# Reading an antibody interface with PemK

The target is the growth inhibitor PemK from Pseudonocardiales.

Target sequence (residues cited without a prefix): MRRGELWRSPSSIRDRVVLLVTSQTLIDQGVTMLYAVEATADDPGPSLLTIPVLVAGQQHWLNIQRGLTRVYRGNLTESYGMAGPAVLEQLDALLRVALDL

Starting antibody Fv (heavy chain H:, light chain L:, each numbered sequentially): VH: DVQLQESGPSLVKPSQTLSLTCSVTGDSIESGYWSWIRKFPGNRLEYMGYVLNSRSPYYNPSLKSRISITRDTSKNQYYLDLNSVTTEDTATYYCANEPLHYWGQGTLVTVSA VL: DIVLTQSPATLSVTPGNSVSLSCRASQSVHGLLHWYQQKSHESPRLLIKYATKRDSGIPSRFRGRGRGTRFRLSINSVETEDFGMYFCQQGLKLPVTFGGGTKLEIK

A model of the two together, with the target as the first chain:
Amino acid sequence: MRRGELWRSPSSIRDRVVLLVTSQTLIDQGVTMLYAVEATADDPGPSLLTIPVLVAGQQHWLNIQRGLTRVYRGNLTESYGMAGPAVLEQLDALLRVALDL
Amino acid sequence: DVQLQESGPSLVKPSQTLSLTCSVTGDSIESGYWSWIRKFPGNRLEYMGYVLNSRSPYYNPSLKSRISITRDTSKNQYYLDLNSVTTEDTATYYCANEPLHYWGQGTLVTVSA
Amino acid sequence: DIVLTQSPATLSVTPGNSVSLSCRASQSVHGLLHWYQQKSHESPRLLIKYATKRDSGIPSRFRGRGRGTRFRLSINSVETEDFGMYFCQQGLKLPVTFGGGTKLEIK
């Protein structure tokens, strides 16, 4: 399990895909609650604050405005692999904007 | 690595439609922002818009519905159509990938009677 | 639209000396500011992304700094291949906008 990995995270409401953003140091320590950004298949419309990503060959979007959330490690069911370095770099920049860091 | 190449006419008459093609190799256009930018005489750059997929283009409001950006994923190409051109549309046109990392070589389009 | 103002418009330098180029945004763009080099008859080349990060293959003599509305590009020990145009670009709000550019030329 790595920072930047896309995971299936089902909930009682919907089947979700999330990208893990918790630091690798905390992930390696076995923390049970992880910060993530939801990747949705719904087209968000024109915005520079969403990041396109393919999940199992299907178009998704990372959205820091609506999709920053927490997930339990135990609720993650399937890995879709790493989002890639360009996506992570862009996401890190947008998280800094969202959190004023 | 990703390469982009513009193609199309170098001369267009006023009132006609400027139509350009961007051919992409080394990556799929199915994801990411695929953009058109132009550089006017005098080094002013203008972002024209992007296509992300066939349902979600963005167009700069400065172009007032004159612009259409479309794609053909089976050819790994995307397109610019700019309607009703005037001499003020004379520029070098670039295709580019977002975040504007990969750029085509550019193609000069002159609008002249 | 977010206006980016670059200064100076032209900067003359002897190779080996160092320079600093300025980009000012009309409103905060946080760290979403990028720098490009464009040489004669070439397309723009990404130098610095997200204000401070060099793109792959960019020499360490290029350094970016700034956040918010004030940004600078520094070139330490300018080399002959560095002459050309430099543009800043903001990536926070649509439409994407560019600065008017700084021409770096041999003194």
């Amino acid at each position: 399990m790595r920072r930047g990995e896309l995971w299936r995270s089902p909930s009682s409401i919907r089947d979700r895909v999330v990208l893990l953003v918790t630091s690798q140091t905390l992930i390696d320590q076995g923390v049970t609650m992880l910060y993530a950004v939801e990747a949705t298949a719904d087209d968000p419309g024109p915005s520079l604050l969403t990041i396109p990503v393919l999940v199992a060959g299907q178009q998704h979007w990372l959205n820091i405005q609506r999709g920053l959330t927490r997930v339990y490690r135990g609720n993650l069911t399937e890995s879709y692999g790493m989002a890639g370095p360009a996506v992570l770099e862009q996401l890190d920049a947008l998280l800094r904007v969202a959190l004023d860091l | 690595d990703v390469q982009l190449q513009e193609s199309g006419p170098s001369l267009v008459k006023p009132s006609q439609t400027l139509s350009l093609t961007c051919s992409v190799t080394g990556d799929s256009i199915e994801s990411g922002y695929w953009s058109w930018i132009r550089k006017f005489p005098g080094n002013r750059l203008e972002y024209m818009g992007y296509v992300l997929n066939s349902r979600s283009p963005y167009y700069n409001p400065s172009l007032k519905s004159r612009i259409s950006i479309t794609r053909d994923t089976s050819k790994n190409q995307y397109y610019l159509d700019l309607n009703s051109v005037t001499t003020e549309d004379t520029a070098t046109y670039y295709c580019a990938n977002e975040p504007l990392h990969y750029w085509g070589q550019g193609t000069l389009v002159t609008v002249s009677a | 639209d977010i206006v980016l103002t670059q200064s100076p418009a032209t900067l003359s330098v002897t190779p080996g000396n160092s320079v600093s180029l300025s980009c000012r945004a009309s409103q905060s763009v946080h760290g979403l500011l990028h720098w490009y080099q464009q040489k004669s008859h070439e397309s723009p080349r990404l130098l610095i992304k997200y204000a401070t990060k060099r793109d792959s293959g960019i020499p360490s003599r290029f350094r970016g700094r700034g956040r918010g509305t004030r940004f600078r590009l520094s070139i330490n020990s300018v080399e002959t291949e560095d002459f050309g145009m430099y543009f800043c670009q903001q990536g926070l709000k649509l439409p994407v906008t560019f600065g008017g550019g700084t021409k770096l030329e041999i003194k």

All structures and binding outcomes here are computed predictions, not measurements.

## 1. L:G31E

In CDR-L1, L:G31 makes no steady contact with the target. Carrying L:G31E, the binder is predicted to bind better than the starting design. The glutamate packs against A93 and R96 on a target helix and forms a salt bridge with R96. That charge pairing probably explains the gain, and this mutant becomes the baseline.

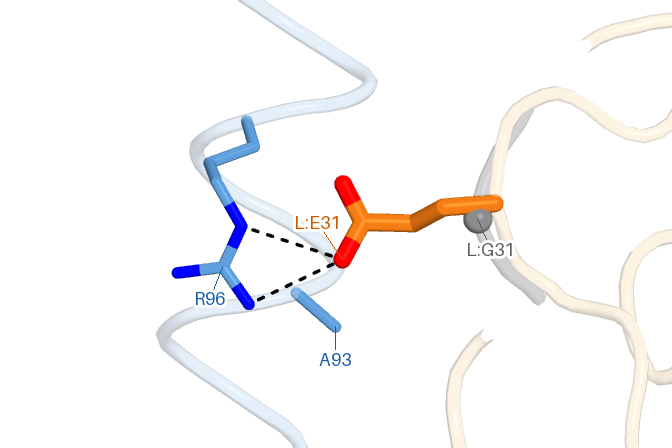
L:G31E beside A93 and R96, with the old side chain gray, the new one orange and target residues blue. Only one of the repeated predictions is pictured each time, with dashes for its possible hydrogen bonds; the description keeps to bonds found in a majority of the models.

## 2. L:L32W and L:Y50G

L:L32 in CDR-L1 touches L94 and V97, while L:Y50 in CDR-L2 rests against E89, Q90 and A93. The prediction flags a large affinity loss for this pair. No reliable pose emerges. Tryptophan may crowd the helix, or glycine may leave it uncovered. The baseline stands.

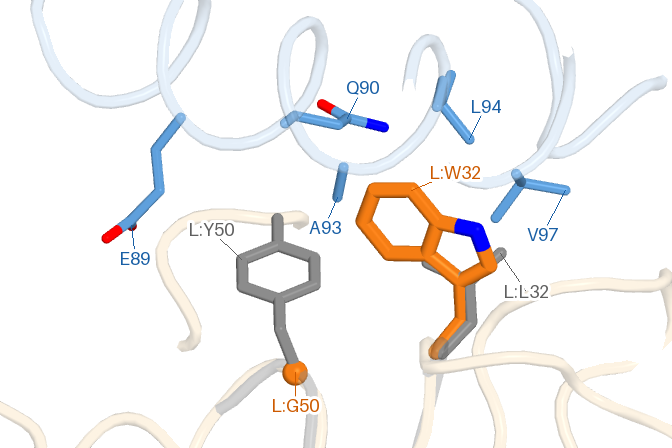
L:L32W and L:Y50G laid onto the earlier pose, near E89, Q90, A93, L94 and V97.

## 3. H:S31D

H:S31 in CDR-H1 lies against L54, on a target strand. The computed read on H:S31D is a probable loss in affinity. Aspartate still touches L54, so the contacts alone do not explain the drop, though a charge beside leucine may be costly to desolvate. Serine stays.

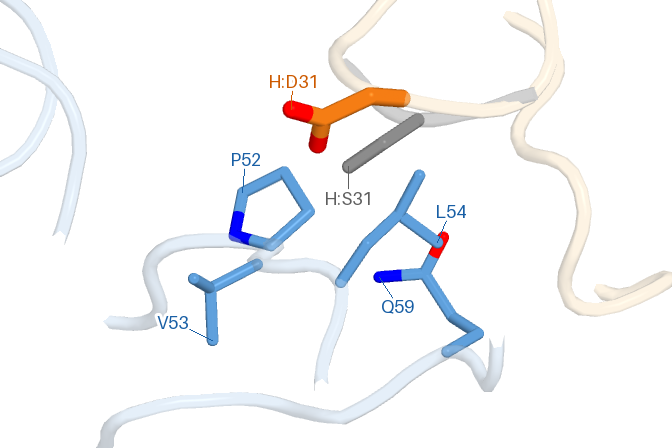
H:S31D near P52, V53, L54 and Q59.

## 4. H:Y58Q and L:L94R

Both residues meet one target loop: H:Y58 in CDR-H2 touches P46, and L:L94 in CDR-L3 touches P46, S47 and L48. Against the target, this mutant is predicted to perform far worse than the baseline. Its placement is uncertain, but polar replacements plausibly suit proline and leucine poorly. Neither swap is kept.

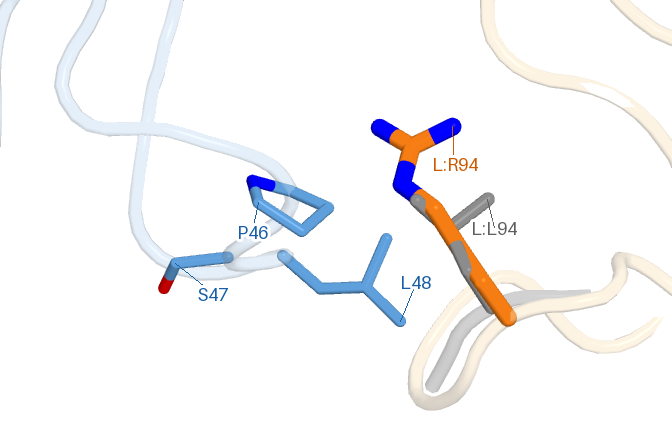
L:L94R near P46, S47 and L48.

## 5. H:I29M and H:N53Y

Neither H:I29 in CDR-H1 nor H:N53 in CDR-H2 has a steady target contact. These swaps leave the predicted hold on the target tighter, and both enter the baseline.

Methionine remains out of contact, while tyrosine packs against L54. Elsewhere, H:Y33 gains L48 and H:S54 gains Q59, although L:L32 loses L94. A ring covering leucine is an appealing explanation, but this mutant cannot separate the two swaps.

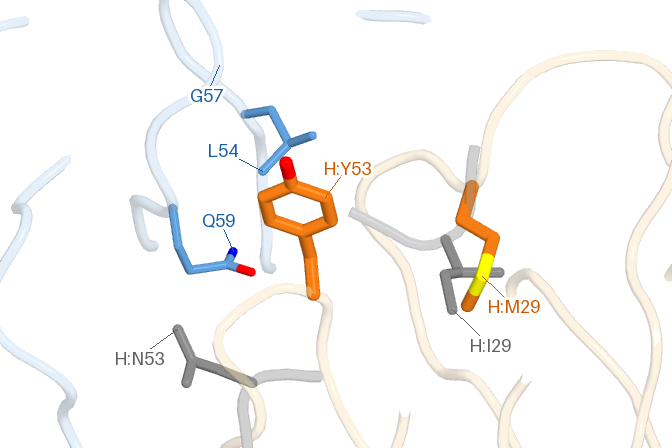
H:N53Y and H:I29M, with the old binder laid onto the new pose, near L54, G57 and Q59.

## 6. L:H30W and L:E31W

In CDR-L1, L:H30 touches R96 and V97, and L:E31 touches A93 and bridges to R96. Following these swaps, the complex shows severely impaired binding in the prediction. No dependable pose is found. Tryptophan cannot supply the salt bridge, and two large rings may not fit here. The baseline is unchanged.

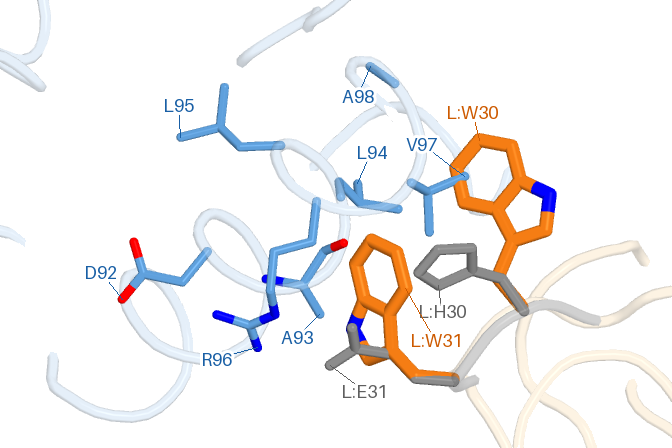
L:H30W and L:E31W laid onto the earlier pose, near A93, R96 and V97.

## 7. H:S54A and L:H30F

H:S54 in CDR-H2 touches Q59, and L:H30 touches R96 and V97. Carrying both swaps, the binder is expected to bind like the baseline. Alanine retains Q59, phenylalanine retains only V97, and L:L32 regains L94. These modest changes in size seem tolerated, but are not adopted.

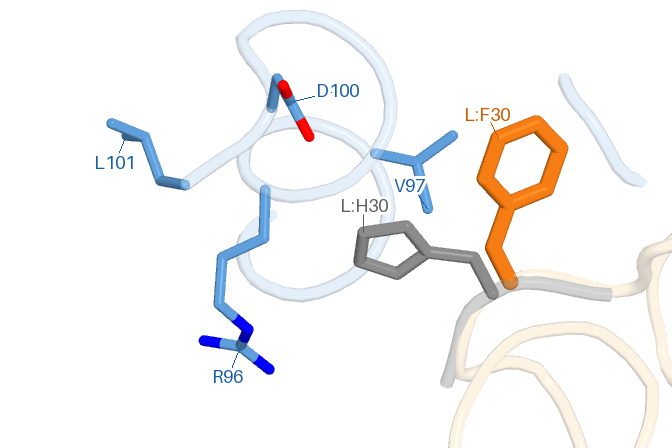
L:H30F near R96, V97, D100 and L101.

## 8. H:S54Y and L:Y50L

H:S54 sits against Q59, while L:Y50 spans E89, Q90 and A93. The flag here is a large predicted loss of affinity, so both swaps are dropped.

The new tyrosine still touches Q59, but leucine misses Q90. Three other contacts vanish: H:Y33 with L48, H:L52 with P52, and L:H30 with R96. Either added bulk or reduced helix coverage could be unsettling the fit.

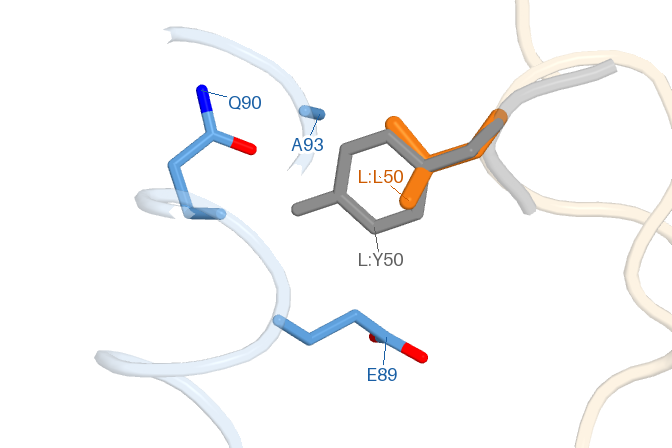
L:Y50L near E89, Q90 and A93.

## 9. H:Y33K and L:L32A

H:Y33 in CDR-H1 packs against L48 and P52 and hydrogen-bonds to the T50 backbone. L:L32 touches V97. The computed verdict is a probable steep fall in affinity. Lysine preserves those tyrosine contacts, but alanine loses steady touch with the target. Lost nonpolar packing, a charge in nonpolar surroundings, or both may be responsible. The baseline holds.

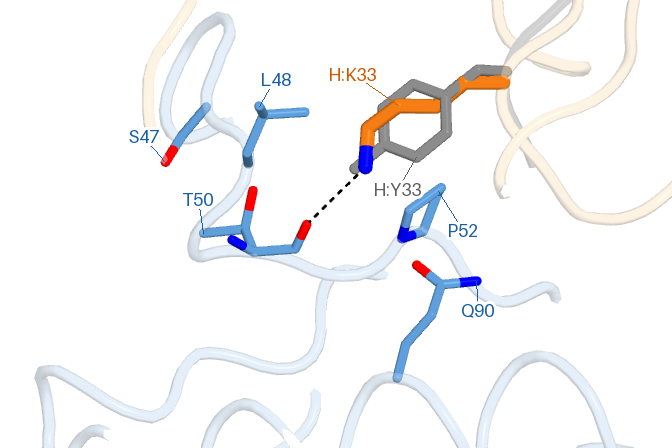
H:Y33K near S47, L48, T50, P52 and Q90.

## 10. H:Y53N and L:G91N

H:Y53 covers L54, and L:G91 in CDR-L3 only grazes L48. This mutant is predicted to perform far worse than the baseline and is set aside.

H:N53 touches Q59 instead of L54, and L:N91 still just grazes L48. H:Y33 loses L48, and framework residue L:R67 loses its salt bridge to D100. Uncovering L54 probably contributes, though the light-chain swap may too.

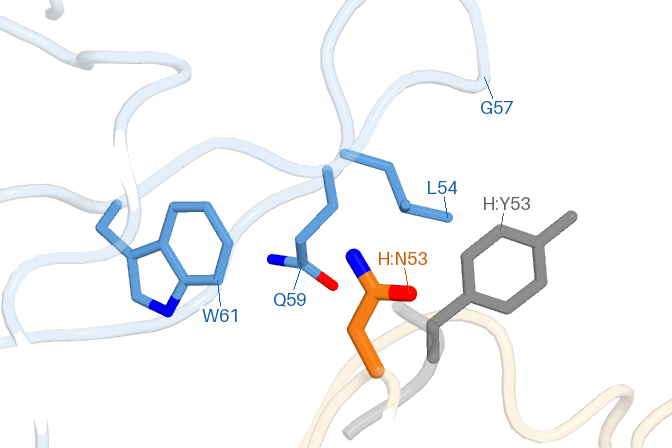
H:Y53N near L54, G57, Q59 and W61.

## 11. H:P57T

H:P57 in CDR-H2 brushes P46. H:P57T leaves the modelled hold about as it was. Threonine makes the same faint contact, and H:Y33 loses L48 without evident cost. The position seems peripheral, and proline stays.

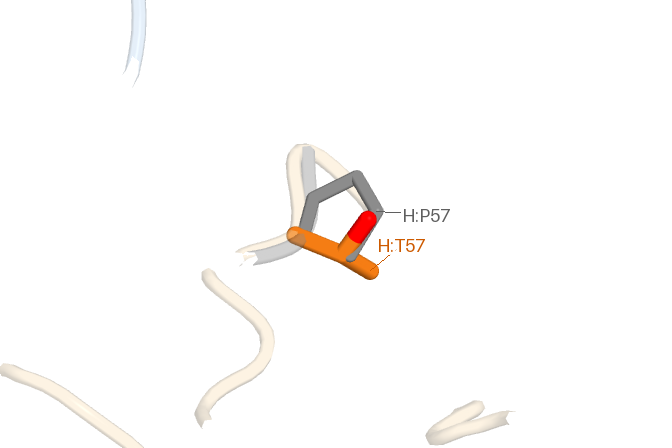
H:P57T, with no target residue close enough to be drawn.

## 12. L:K93N

L:K93 in CDR-L3 makes only a glancing contact with L48. Following L:K93N, predicted binding is essentially unchanged. Asparagine is equally marginal, suggesting that the lysine's charge contributes little. The baseline remains.

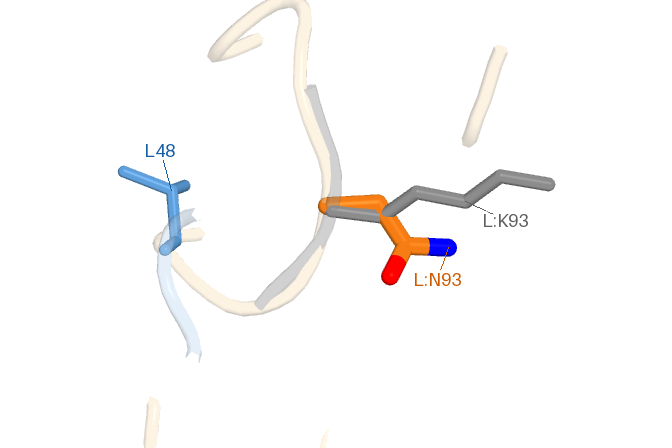
L:K93N near L48.

## 13. L:L92F and L:L94D

In CDR-L3, L:L92 brushes L48 and L49, while L:L94 packs against P46, S47 and L48. Carrying these swaps, the binder is predicted to bind far worse than the baseline, and neither is retained.

Phenylalanine grazes L48 and V97, and aspartate keeps only L48. The heavy chain gains P46 packing and hydrogen bonds to the S47 backbone, but loses contacts with L48, L54 and W61. As in mutant 4, a charge replacing L:L94 is a plausible but unisolated cause.

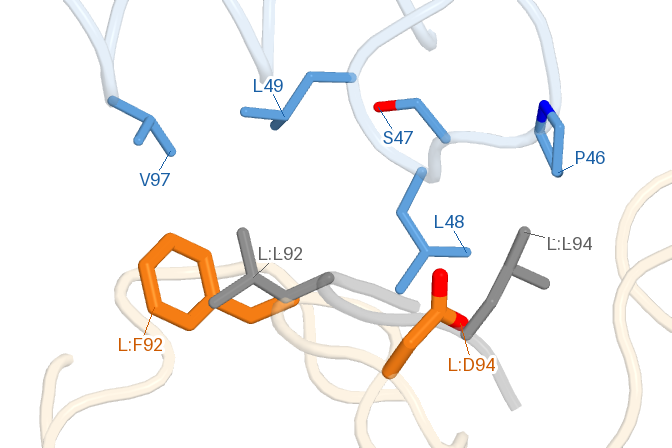
L:L94D and L:L92F near P46, S47, L48, L49 and V97.

## 14. H:Y53N and L:E31G

These swaps restore two starting residues, replacing the tyrosine on L54 and the glutamate on A93 and R96. The prediction flags a major affinity loss, and the baseline stands.

Asparagine merely brushes Q59, and glycine has no steady contact. L:L32 regains L94, but H:Y33 loses L48, L:H30 loses R96 and L:Y50 loses Q90. This fits the idea that ring and salt bridge both help seat the binder.

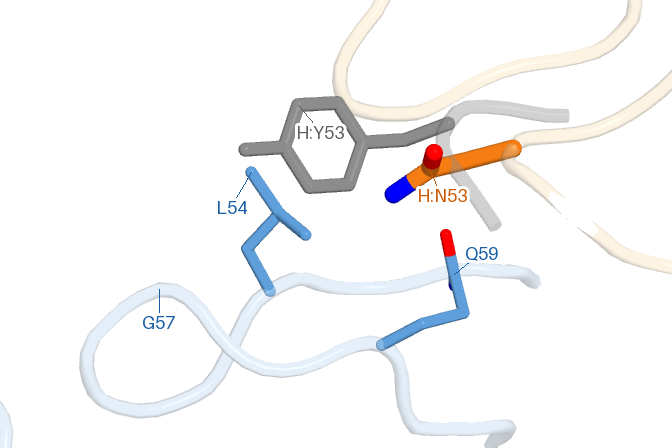
H:Y53N near L54, G57 and Q59.

## 15. L:L92M

L:L92 lightly touches L48 and L49. The computed read on L:L92M is probably no real difference. Methionine also grazes V97, while L:L32 gains L94 and H:Y33 loses L48. One nonpolar side chain seems to stand in for another, and leucine stays.

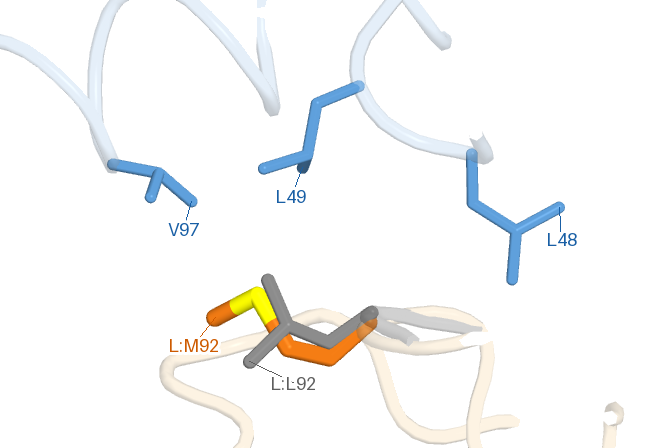
L:L92M near L48, L49 and V97.

## 16. H:R55G and L:G91A

H:R55 in CDR-H2 has no steady target contact, and L:G91 grazes L48. Against the target, this mutant is predicted to perform better than the baseline, and both swaps are kept.

Glycine makes no steady contact, alanine still only grazes L48, and L:L32 regains L94. That contact also returns in mutants with no gain, so the contacts leave this result unexplained. Altered loop shape is one possibility.

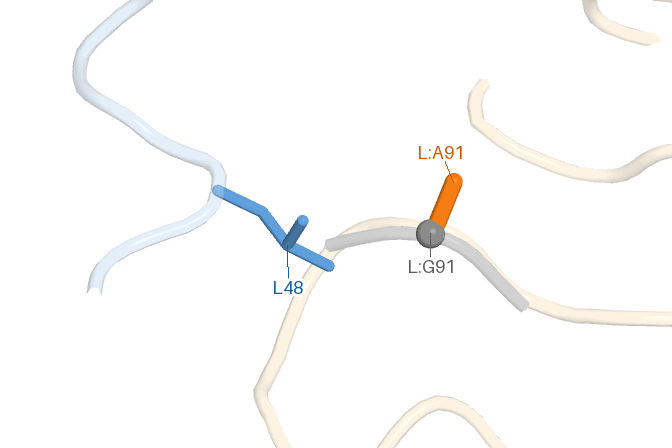
L:G91A near L48.

## What this target wants

The best design combines H:I29M, H:N53Y, H:R55G, L:G31E and L:G91A. It has a confidently modelled interface and is predicted to bind far better than the start.

Final sequence: VH: DVQLQESGPSLVKPSQTLSLTCSVTGDSMESGYWSWIRKFPGNRLEYMGYVLYSGSPYYNPSLKSRISITRDTSKNQYYLDLNSVTTEDTATYYCANEPLHYWGQGTLVTVSA VL: DIVLTQSPATLSVTPGNSVSLSCRASQSVHELLHWYQQKSHESPRLLIKYATKRDSGIPSRFRGRGRGTRFRLSINSVETEDFGMYFCQQALKLPVTFGGGTKLEIK

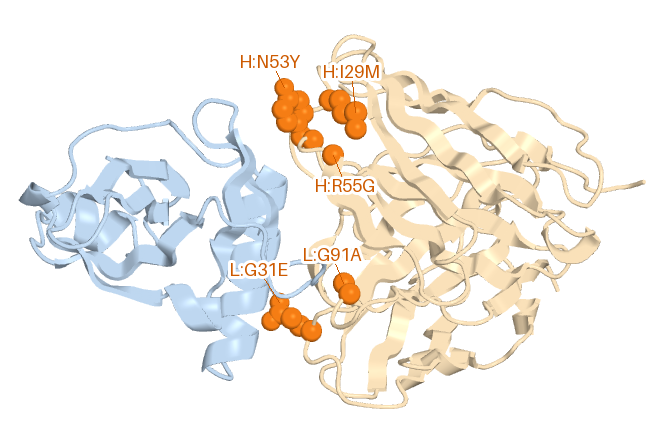
The final complex, with the target pale blue, the binder pale orange and side chains that differ from the start as orange spheres.

Along the helix, the predictions favor a glutamate at L:31 paired with R96, the only gain traced to a single swap. They also favor keeping a mid-sized nonpolar L:L32 against L94 and V97, and an aromatic L:Y50 across E89, Q90 and A93. Framework salt bridges from L:K49 to E89 and L:R67 to D100 add modelled support, though neither residue is varied.

Over the loop and strands, the predictions favor rings and nonpolar side chains: H:Y33 on L48 and P52, H:Y53 on L54, and H:Y58 and L:L94 around P46. Small residues appear to suit H:54 and L:91, while H:57, L:92 and L:93 tolerate the single swaps tried.

The predictions argue against aspartate at H:31. More tentatively, because the evidence comes from paired swaps, they disfavor charges at H:33 or L:94, crowding CDR-L1 with tryptophan, and trimming the side chains that cover the helix.